The target was the ribosomal protein L7/L12 C-terminal domain-containing protein from Henriciella mobilis.

Target sequence: MDVYFETIAQTPVLITLAAVALVAYWFGKASGGPAPDRAQEQADIARATRSLTANQKMQIDAAIDARRKIEAIRIMRGATGLGLKQSKEAVDARIRERDLTDKA

Starting nanobody, numbered sequentially along the chain: QVQLQESGGGLVQAGGSLRLSCAASGTINSIYLAGWYRQAPGKEREFVATISSTGRMDYADSVKGRFTISRDNAKNTVYLQMNSLKPEDTAVYYCAVPLRSDLSKVYWGQGTQVTVSS

The predicted pose of the binder on its target:
Amino acid sequence: MDVYFETIAQTPVLITLAAVALVAYWFGKASGGPAPDRAQEQADIARATRSLTANQKMQIDAAIDARRKIEAIRIMRGATGLGLKQSKEAVDARIRERDLTDKA
Amino acid sequence: QVQLQESGGGLVQAGGSLRLSCAASGTINSIYLAGWYRQAPGKEREFVATISSTGRMDYADSVKGRFTISRDNAKNTVYLQMNSLKPEDTAVYYCAVPLRSDLSKVYWGQGTQVTVSS
């Protein structure tokens, strides 16, 4: 058997493995690139908001509808453990969500 | 002081419809916000819909286009029209009304069972 054929067969495998590794590295790097702080912050807020009990969600919505936004933020902060800024962002997102779902 | 009574639950085949009612009584002049929540076996109670005193409505994504919340202020009653029911909608449905004067208080009904068979 010709050594040249063995070398050629192994070379495509190595190039393929290198290409797969390079693509996986770029996907990993792109996924964790310079913008992840904002995306991660939004994911953390969404996760914390999903942990709200039904009672807490109703209290927050009630405070929003009573135009008592500061109270809504206080309830959000106490229920989720988010900081003040993140709690305000969570309440703002809930207000926008409710406005966007009003289609008719 | 505020008592909520749900009604209209029952057994229905998939694709069917039910209308739930929540009548508020006691020391309440009007409902400024009302909501429907549901709890399936082994799951936490989850949001379904809310309606405000101005008529602003909000729905969970899983029920949009199938469920309609409405209210009759004269009767202090809130309704949930449930269409195109799925087995996944099987749950105990609860009505909730927060107290405007004390936001720490939310009144809940006892619940009404909705069972959707396939």
């Amino acid at each position: 058997m010709d050594v040249y054929f063995e070398t050629i067969a192994q070379t495509p495998v190595l190039i393929t493995l290198a290409a797969v590794a390079l693509v996986a590295y770029w996907f990993g790097k792109a996924s964790g690139g310079p913008a992840p702080d904002r995306a991660q912050e939004q994911a953390d807020i969404a996760r914390a908001t999903r942990s709200l009990t039904a009672n807490q969600k109703m209290q927050i919505d009630a405070a929003i509808d009573a135009r008592r936004k500061i109270e809504a933020i206080r309830i959000m902060r106490g229920a989720t453990g988010l900081g003040l800024k993140q709690s305000k962002e969570a309440v703002d997102a809930r207000i926008r969500e409710r406005d966007l779902t009003d289609k008719a | 002081q505020v008592q909520l009574q749900e009604s209209g639950g029952g057994l229905v085949q998939a694709g069917g419809s039910l209308r739930l009612s929540c009548a508020a009584s006691g020391t309440i002049n009007s409902i400024y916000l009302a909501g429907w929540y549901r709890q399936a076996p082994g799951k936490e109670r989850e949001f379904v819909a809310t309606i405000s005193s101005t008529g602003r409505m909000d729905y969970a994504d899983s029920v949009k286009g199938r469920f309609t919340i409405s209210r009759d202020n004269a009767k202090n009653t809130v309704y949930l029209q449930m269409n195109s029911l799925k087995p996944e909608d099987t749950a105990v449905y609860y009505c909730a009304v927060p107290l405007r004067s004390d936001l720490s208080k939310v009144y809940w009904g006892q619940g009404t069972q909705v069972t959707v068979s396939s």

All structures and binding changes here were predicted by computer, not measured at the bench.

Round 1 made the edits L33R/L103R in the binder. L33, in CDR1, lay against the target's M58, D61 and A62, while L103, in CDR3, touched its A62, A63, R68 and E71. The pair was predicted to be strongly deleterious, and the starting design remained the parent. The variant could not be placed reliably on the target. Long, charged arginines may have suited these partly nonpolar spots poorly, though either edit could have been responsible.

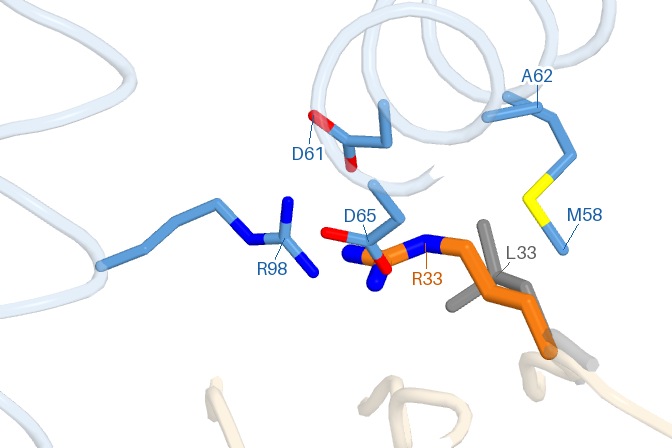
L33R laid onto the parent's pose, with the old side chain in gray, the new one in orange and target residues M58, D61, A62, D65 and R98 in blue. In every panel, a dashed line is a polar contact in that particular model; the discussion ignores those that don't recur across predictions.

Round 2 tried T50R in CDR2, where the threonine only grazed target M58 and R98. The prediction was deleterious. The arginine formed a salt bridge with target D61, but it also came close to the target's positive R94 and R98. Elsewhere, binder Y32 lost its hydrogen bond to the target's A62 backbone, and binder D58 lost its salt bridge to R94. The repulsion and lost contacts probably outweighed the new ion pair.

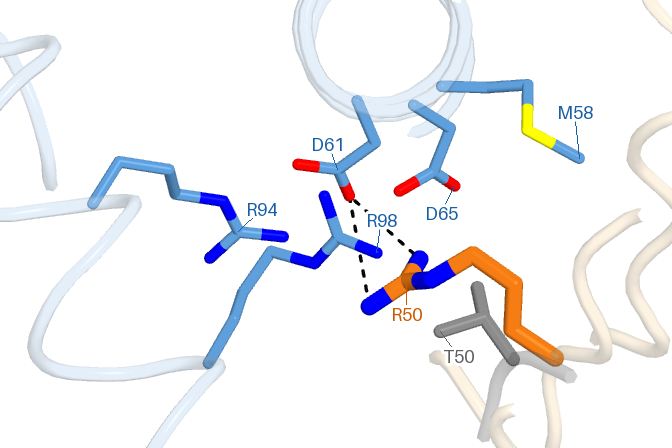
T50R with target residues M58, D61, D65, R94 and R98.

In round 3, S52I replaced a CDR2 serine that made glancing contact with target D65. This was predicted to be deleterious, and no dependable binding arrangement emerged. A branched, oily side chain may be a poor neighbor for a carboxylate, which prefers water or a hydrogen bond donor.

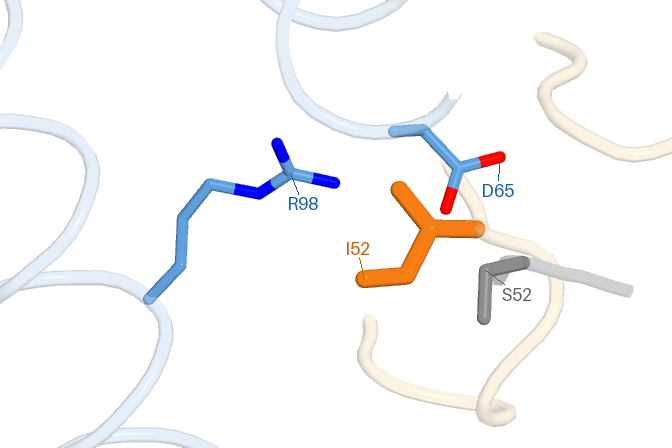
S52I beside target residues D65 and R98.

Round 4 combined R56K/P98I. In CDR2, R56 had a salt bridge to target D65 but sat near the target's like-charged R98. In CDR3, P98 rested on target M58 and A62. The combination was predicted to be beneficial and became the parent.

K56 now paired with target D99 and touched D102, while I98 kept the proline's partners. Binder Y32 lost its hydrogen bond to target A62, and binder L103 came away from A62 and A63. More acidic surroundings for the positive charge may have helped, as may a better nonpolar fit from isoleucine, but the two effects could not be separated.

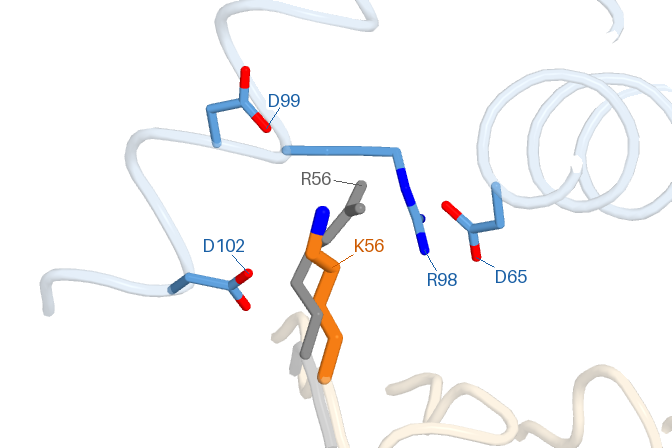
R56K with target residues D65, R98, D99 and D102.

Round 5 made two CDR3 edits, V97I/L103K. The valine hardly reached target M58, and the leucine leaned on target R68. Together they came out as deleterious in the prediction. I97 still only brushed M58, and K103 found no stable partner, perhaps because R68 repelled it. Binder D58 and K64 gained contacts with target R98 and T101, respectively, but binder Y32 stopped packing against D65 and binder I98 left A62.

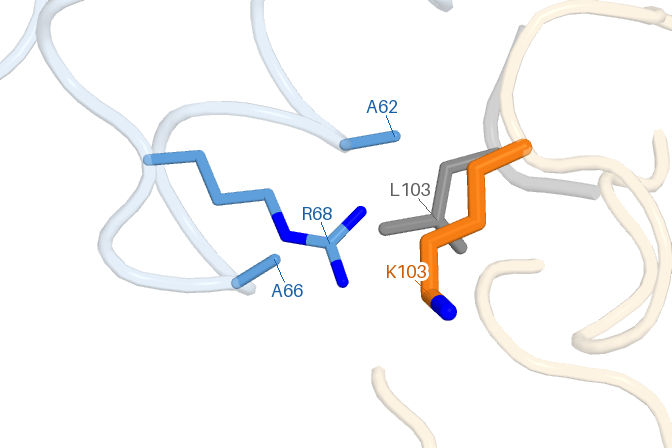
L103K near target residues A62, A66 and R68.

Round 6 tested A96L/I98R. Both original CDR3 residues touched target M58, and the isoleucine also reached A62. The predicted effect was strongly deleterious, with no trustworthy complex to inspect. Extra bulk, a charge against the methionine or both could have spoiled the packing.

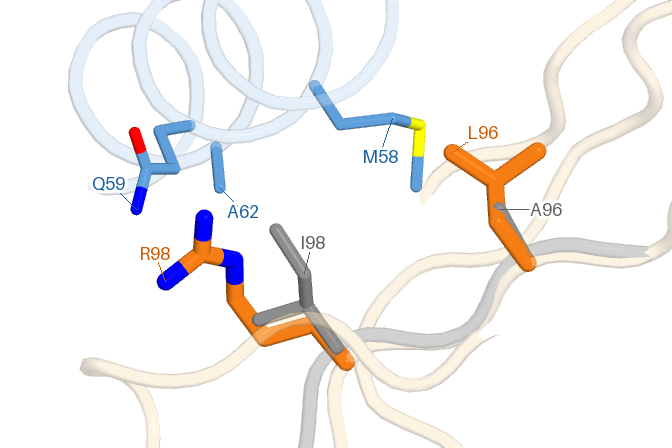
A96L/I98R laid onto the parent's pose, with target residues M58, Q59 and A62.

Round 7 used M57T/I98R, changing that same isoleucine along with a CDR2 methionine that skimmed target T101 and D102. This pair was also predicted to be strongly deleterious, and its placement was uncertain. The shared edit made I98R the natural suspect, since burying a charge on a nonpolar patch is costly, but it was never tested alone.

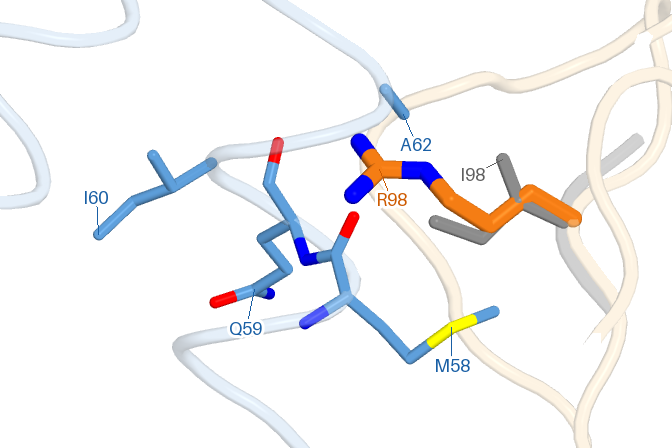
I98R laid onto the parent's pose, with target residues M58, Q59, I60 and A62.

Round 8 introduced Y32K/S52K. In CDR1, Y32 covered target A62, D65 and A66 and hydrogen bonded to the backbone of the latter two, while binder S52 lay at the edge of D65. The lysines were predicted to be strongly deleterious and yielded no convincing complex. Any attraction to the nearby aspartate was apparently not enough, possibly because lysine could not replace the ring's broad packing surface.

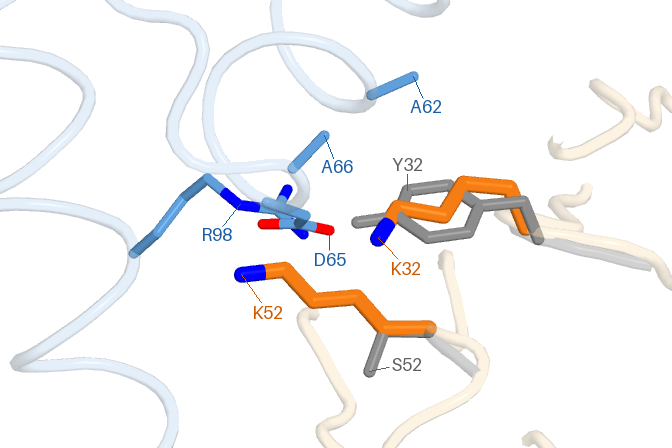
Y32K/S52K laid onto the parent's pose, with target residues A62, D65, A66 and R98.

The edits in round 9 were L33H/D58L. Binder L33 sat on target M58, D61 and A62. Binder D58, in CDR2, formed salt bridges with target R94 and R98 and both touched and hydrogen bonded to T101, although it lay near the negative D61. A strongly deleterious prediction followed, without a reliable structure. A polar ring in place of leucine could have disturbed the packing, and removing the aspartate's polar contacts may have added to the cost.

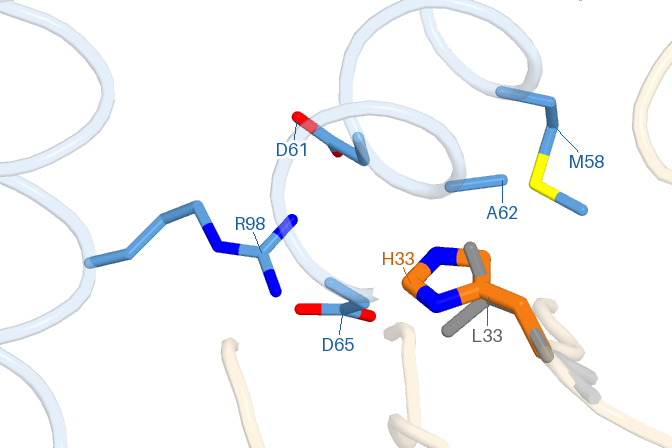
L33H among target residues M58, D61, A62, D65 and R98.

Round 10 made the single edit I98L, at the binder's contact with target M58 and A62. Conservative as it looked, it was predicted to be strongly deleterious. There were no dependable contacts to explain why. Leucine and isoleucine differ in branching rather than size, so this position probably cared about shape or loop conformation as well as hydrophobicity.

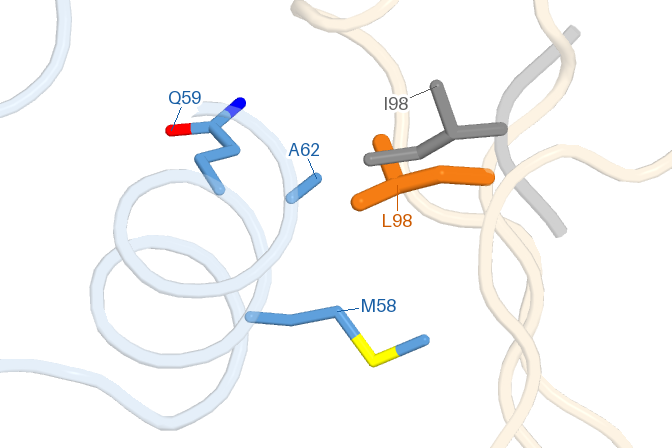
I98L with target residues M58, Q59 and A62.

Round 11 turned to V106Q, replacing a CDR3 valine nestled against target N55 and M58. The change was predicted to be strongly deleterious and left the binding geometry unresolved. Glutamine is longer and more polar, and it likely could not reproduce the valine's compact fit beside the methionine.

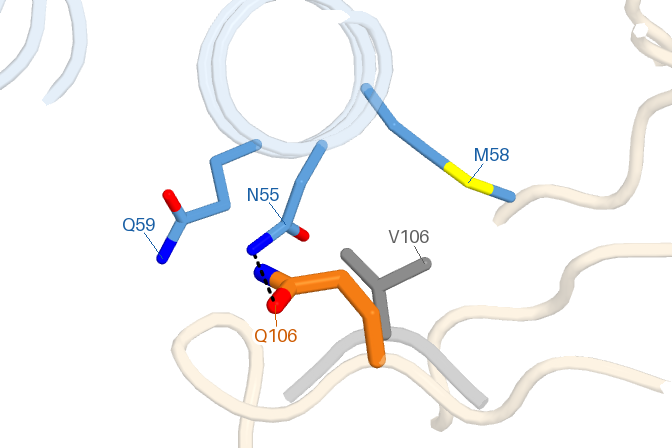
V106Q with target residues N55, M58 and Q59.

In round 12, Y32F removed the hydroxyl from the binder ring that lay over target A62, D65 and A66. The edit was predicted to be beneficial, so it joined R56K/P98I in the parent. F32 kept the same packing partners without the tyrosine's hydrogen bonds to the D65 and A66 backbone. This suggested that the ring did the useful work, and that the hydroxyl's bonds may not have repaid the cost of taking it out of water.

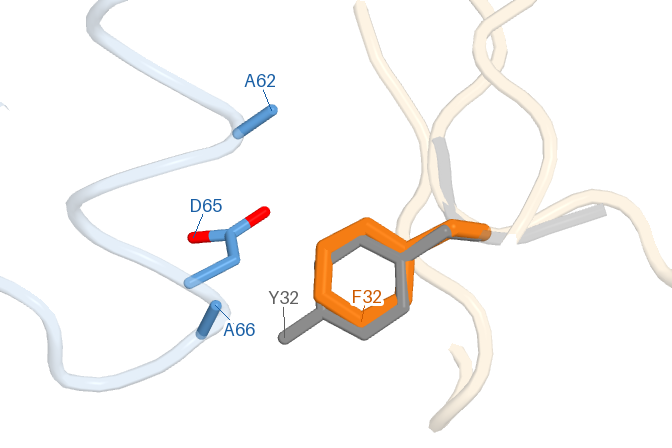
Y32F against target residues A62, D65 and A66.

Round 13 tried L33D/D58Y. The binder's leucine still touched target M58, D61 and A62, and its aspartate bridged to target R94 and R98 while lying near D61. The outcome was strongly deleterious in the prediction, with no credible docking arrangement. An aspartate at binder position 33 would put negative charge beside target D61 and remove nonpolar packing, a plausible cause, though the bulky tyrosine could also have contributed.

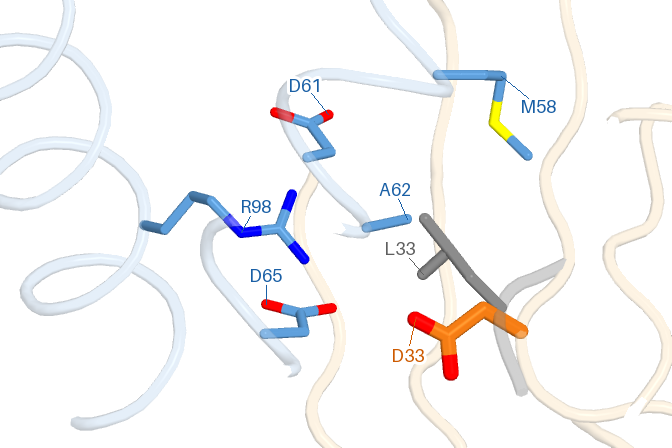
L33D laid onto the parent's pose, with target residues M58, D61, A62, D65 and R98.

Round 14 changed that salt-bridging aspartate alone, with D58Q. It was predicted to be neutral and was not carried forward. The glutamine hydrogen bonded to target R94 and R98 and to the backbone of E97 and R98, and it rested against R98 and T101. Binder K56 also regained a salt bridge with target D99. These contacts seemed to compensate for the lost ion pairs, so a negative charge did not appear essential here.

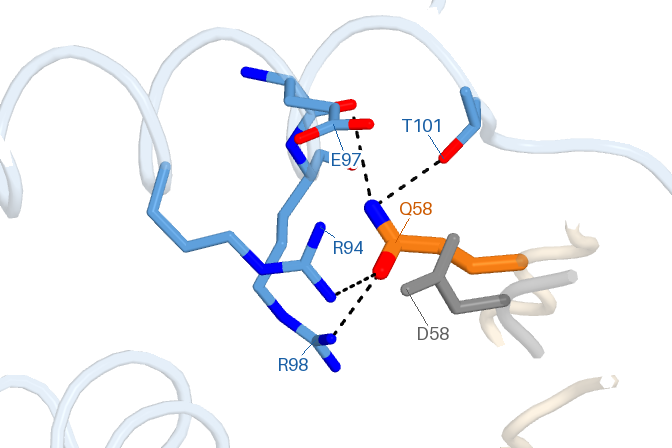
D58Q with target residues R94, E97, R98 and T101.

Round 15 paired S104E/V106S in CDR3. S104 used its backbone to hydrogen bond with target Q59, and V106 contacted target N55 and M58. The edits were predicted to be strongly deleterious. E104 kept the backbone bond but approached the target's negative E71, while S106 hydrogen bonded to N55 and no longer covered M58. Binder W108 lost its own bond to N55, although binder I98 gained contact with Q59. Charge repulsion and lost packing were both plausible causes, the latter in keeping with V106Q.

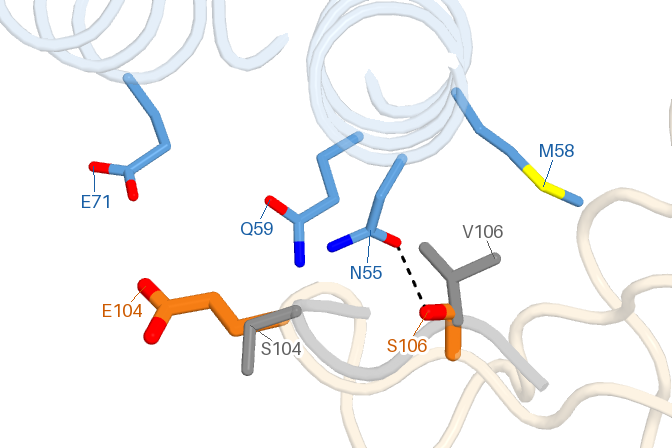
S104E/V106S with target residues N55, M58, Q59 and E71.

Round 16 introduced G35N/S52N. The CDR1 glycine had scarcely reached target M58, and the CDR2 serine only brushed target D65. Predicted to be beneficial, the pair became part of the parent. N35 now pressed against M58, and N52 both touched and hydrogen bonded to D65. Meanwhile, binder R45 left target A54, and binder D58 lost its salt bridges to target R94 and R98. The asparagines probably filled gaps, with N52 offering a donor that isoleucine had lacked, but neither could be credited alone.

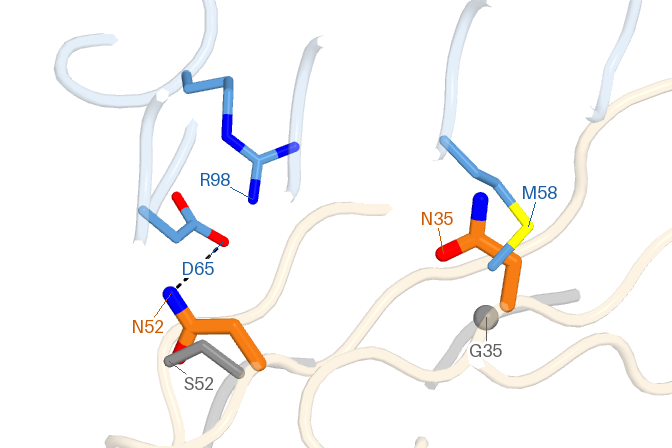
G35N/S52N with target residues M58, D65 and R98.

Round 17 tested F32H on the binder ring covering target A62, D65 and A66. The prediction was neutral, and the parent kept its phenylalanine. Histidine preserved the packing and added a hydrogen bond to the A62 backbone. Binder I98 and L103 picked up contacts with target Q59 and R68, respectively, while binder D58 lost its hydrogen bond to target T101. A flat ring again seemed to matter more than an added polar contact.

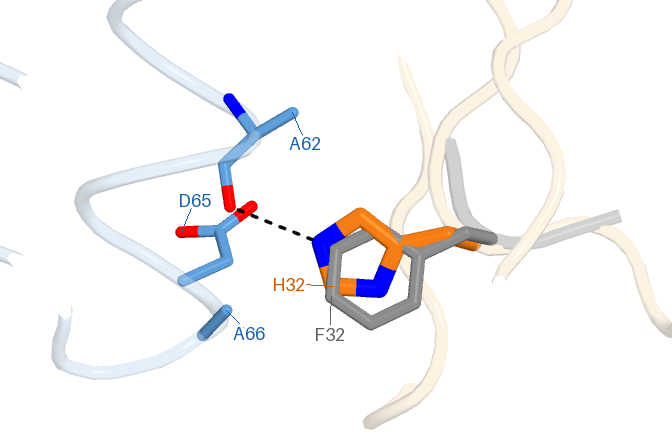
F32H against target residues A62, D65 and A66.

The best design overall came from round 16 and carried Y32F/G35N/S52N/R56K/P98I. It was predicted to be a large improvement on the start, with a confidently modelled interface.

Final sequence: QVQLQESGGGLVQAGGSLRLSCAASGTINSIFLANWYRQAPGKEREFVATINSTGKMDYADSVKGRFTISRDNAKNTVYLQMNSLKPEDTAVYYCAVILRSDLSKVYWGQGTQVTVSS

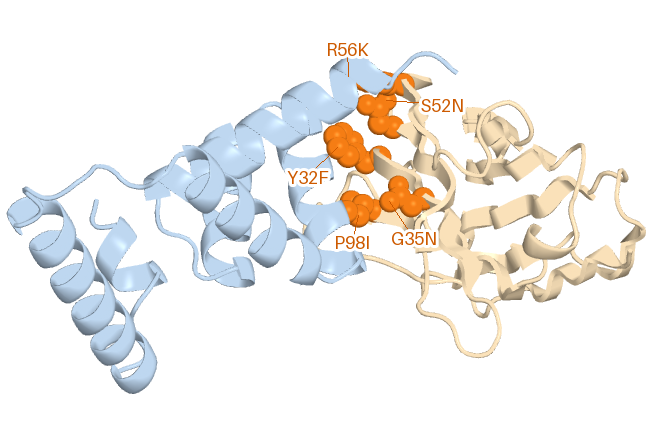
The whole final complex, with the target in pale blue, the binder in pale orange and the side chains that differ from the start as orange spheres.

For this target, the predictions favored a close, mostly nonpolar fit around its helical M58 and A62. Binder L33, I98 and V106 carried that packing, alongside N35, Y37 and A96. Shape mattered, since leucine could not stand in for I98. At one end of the patch, binder W108 met target A54 and hydrogen bonded to N55. At the other, binder position 32 did best with a ring, phenylalanine or histidine, over target A62, D65 and A66.

Around this core, the favored designs used polar side chains: binder N52 bonding to target D65, binder K56 near the target's acidic D99 and D102, and aspartate or glutamine at binder position 58 beside target T101. The backbone of binder S104 held target Q59.

The predictions argued against a polar replacement for binder V106, isoleucine at position 52 and arginine at position 50. Variants that put charge at binder positions 32, 33 or 98 also fared badly, though always alongside another edit. Because the target's acidic and basic residues sat close together, a salt bridge could bring repulsion with it, and the predictions generally favored snug, uncharged contacts over added charge.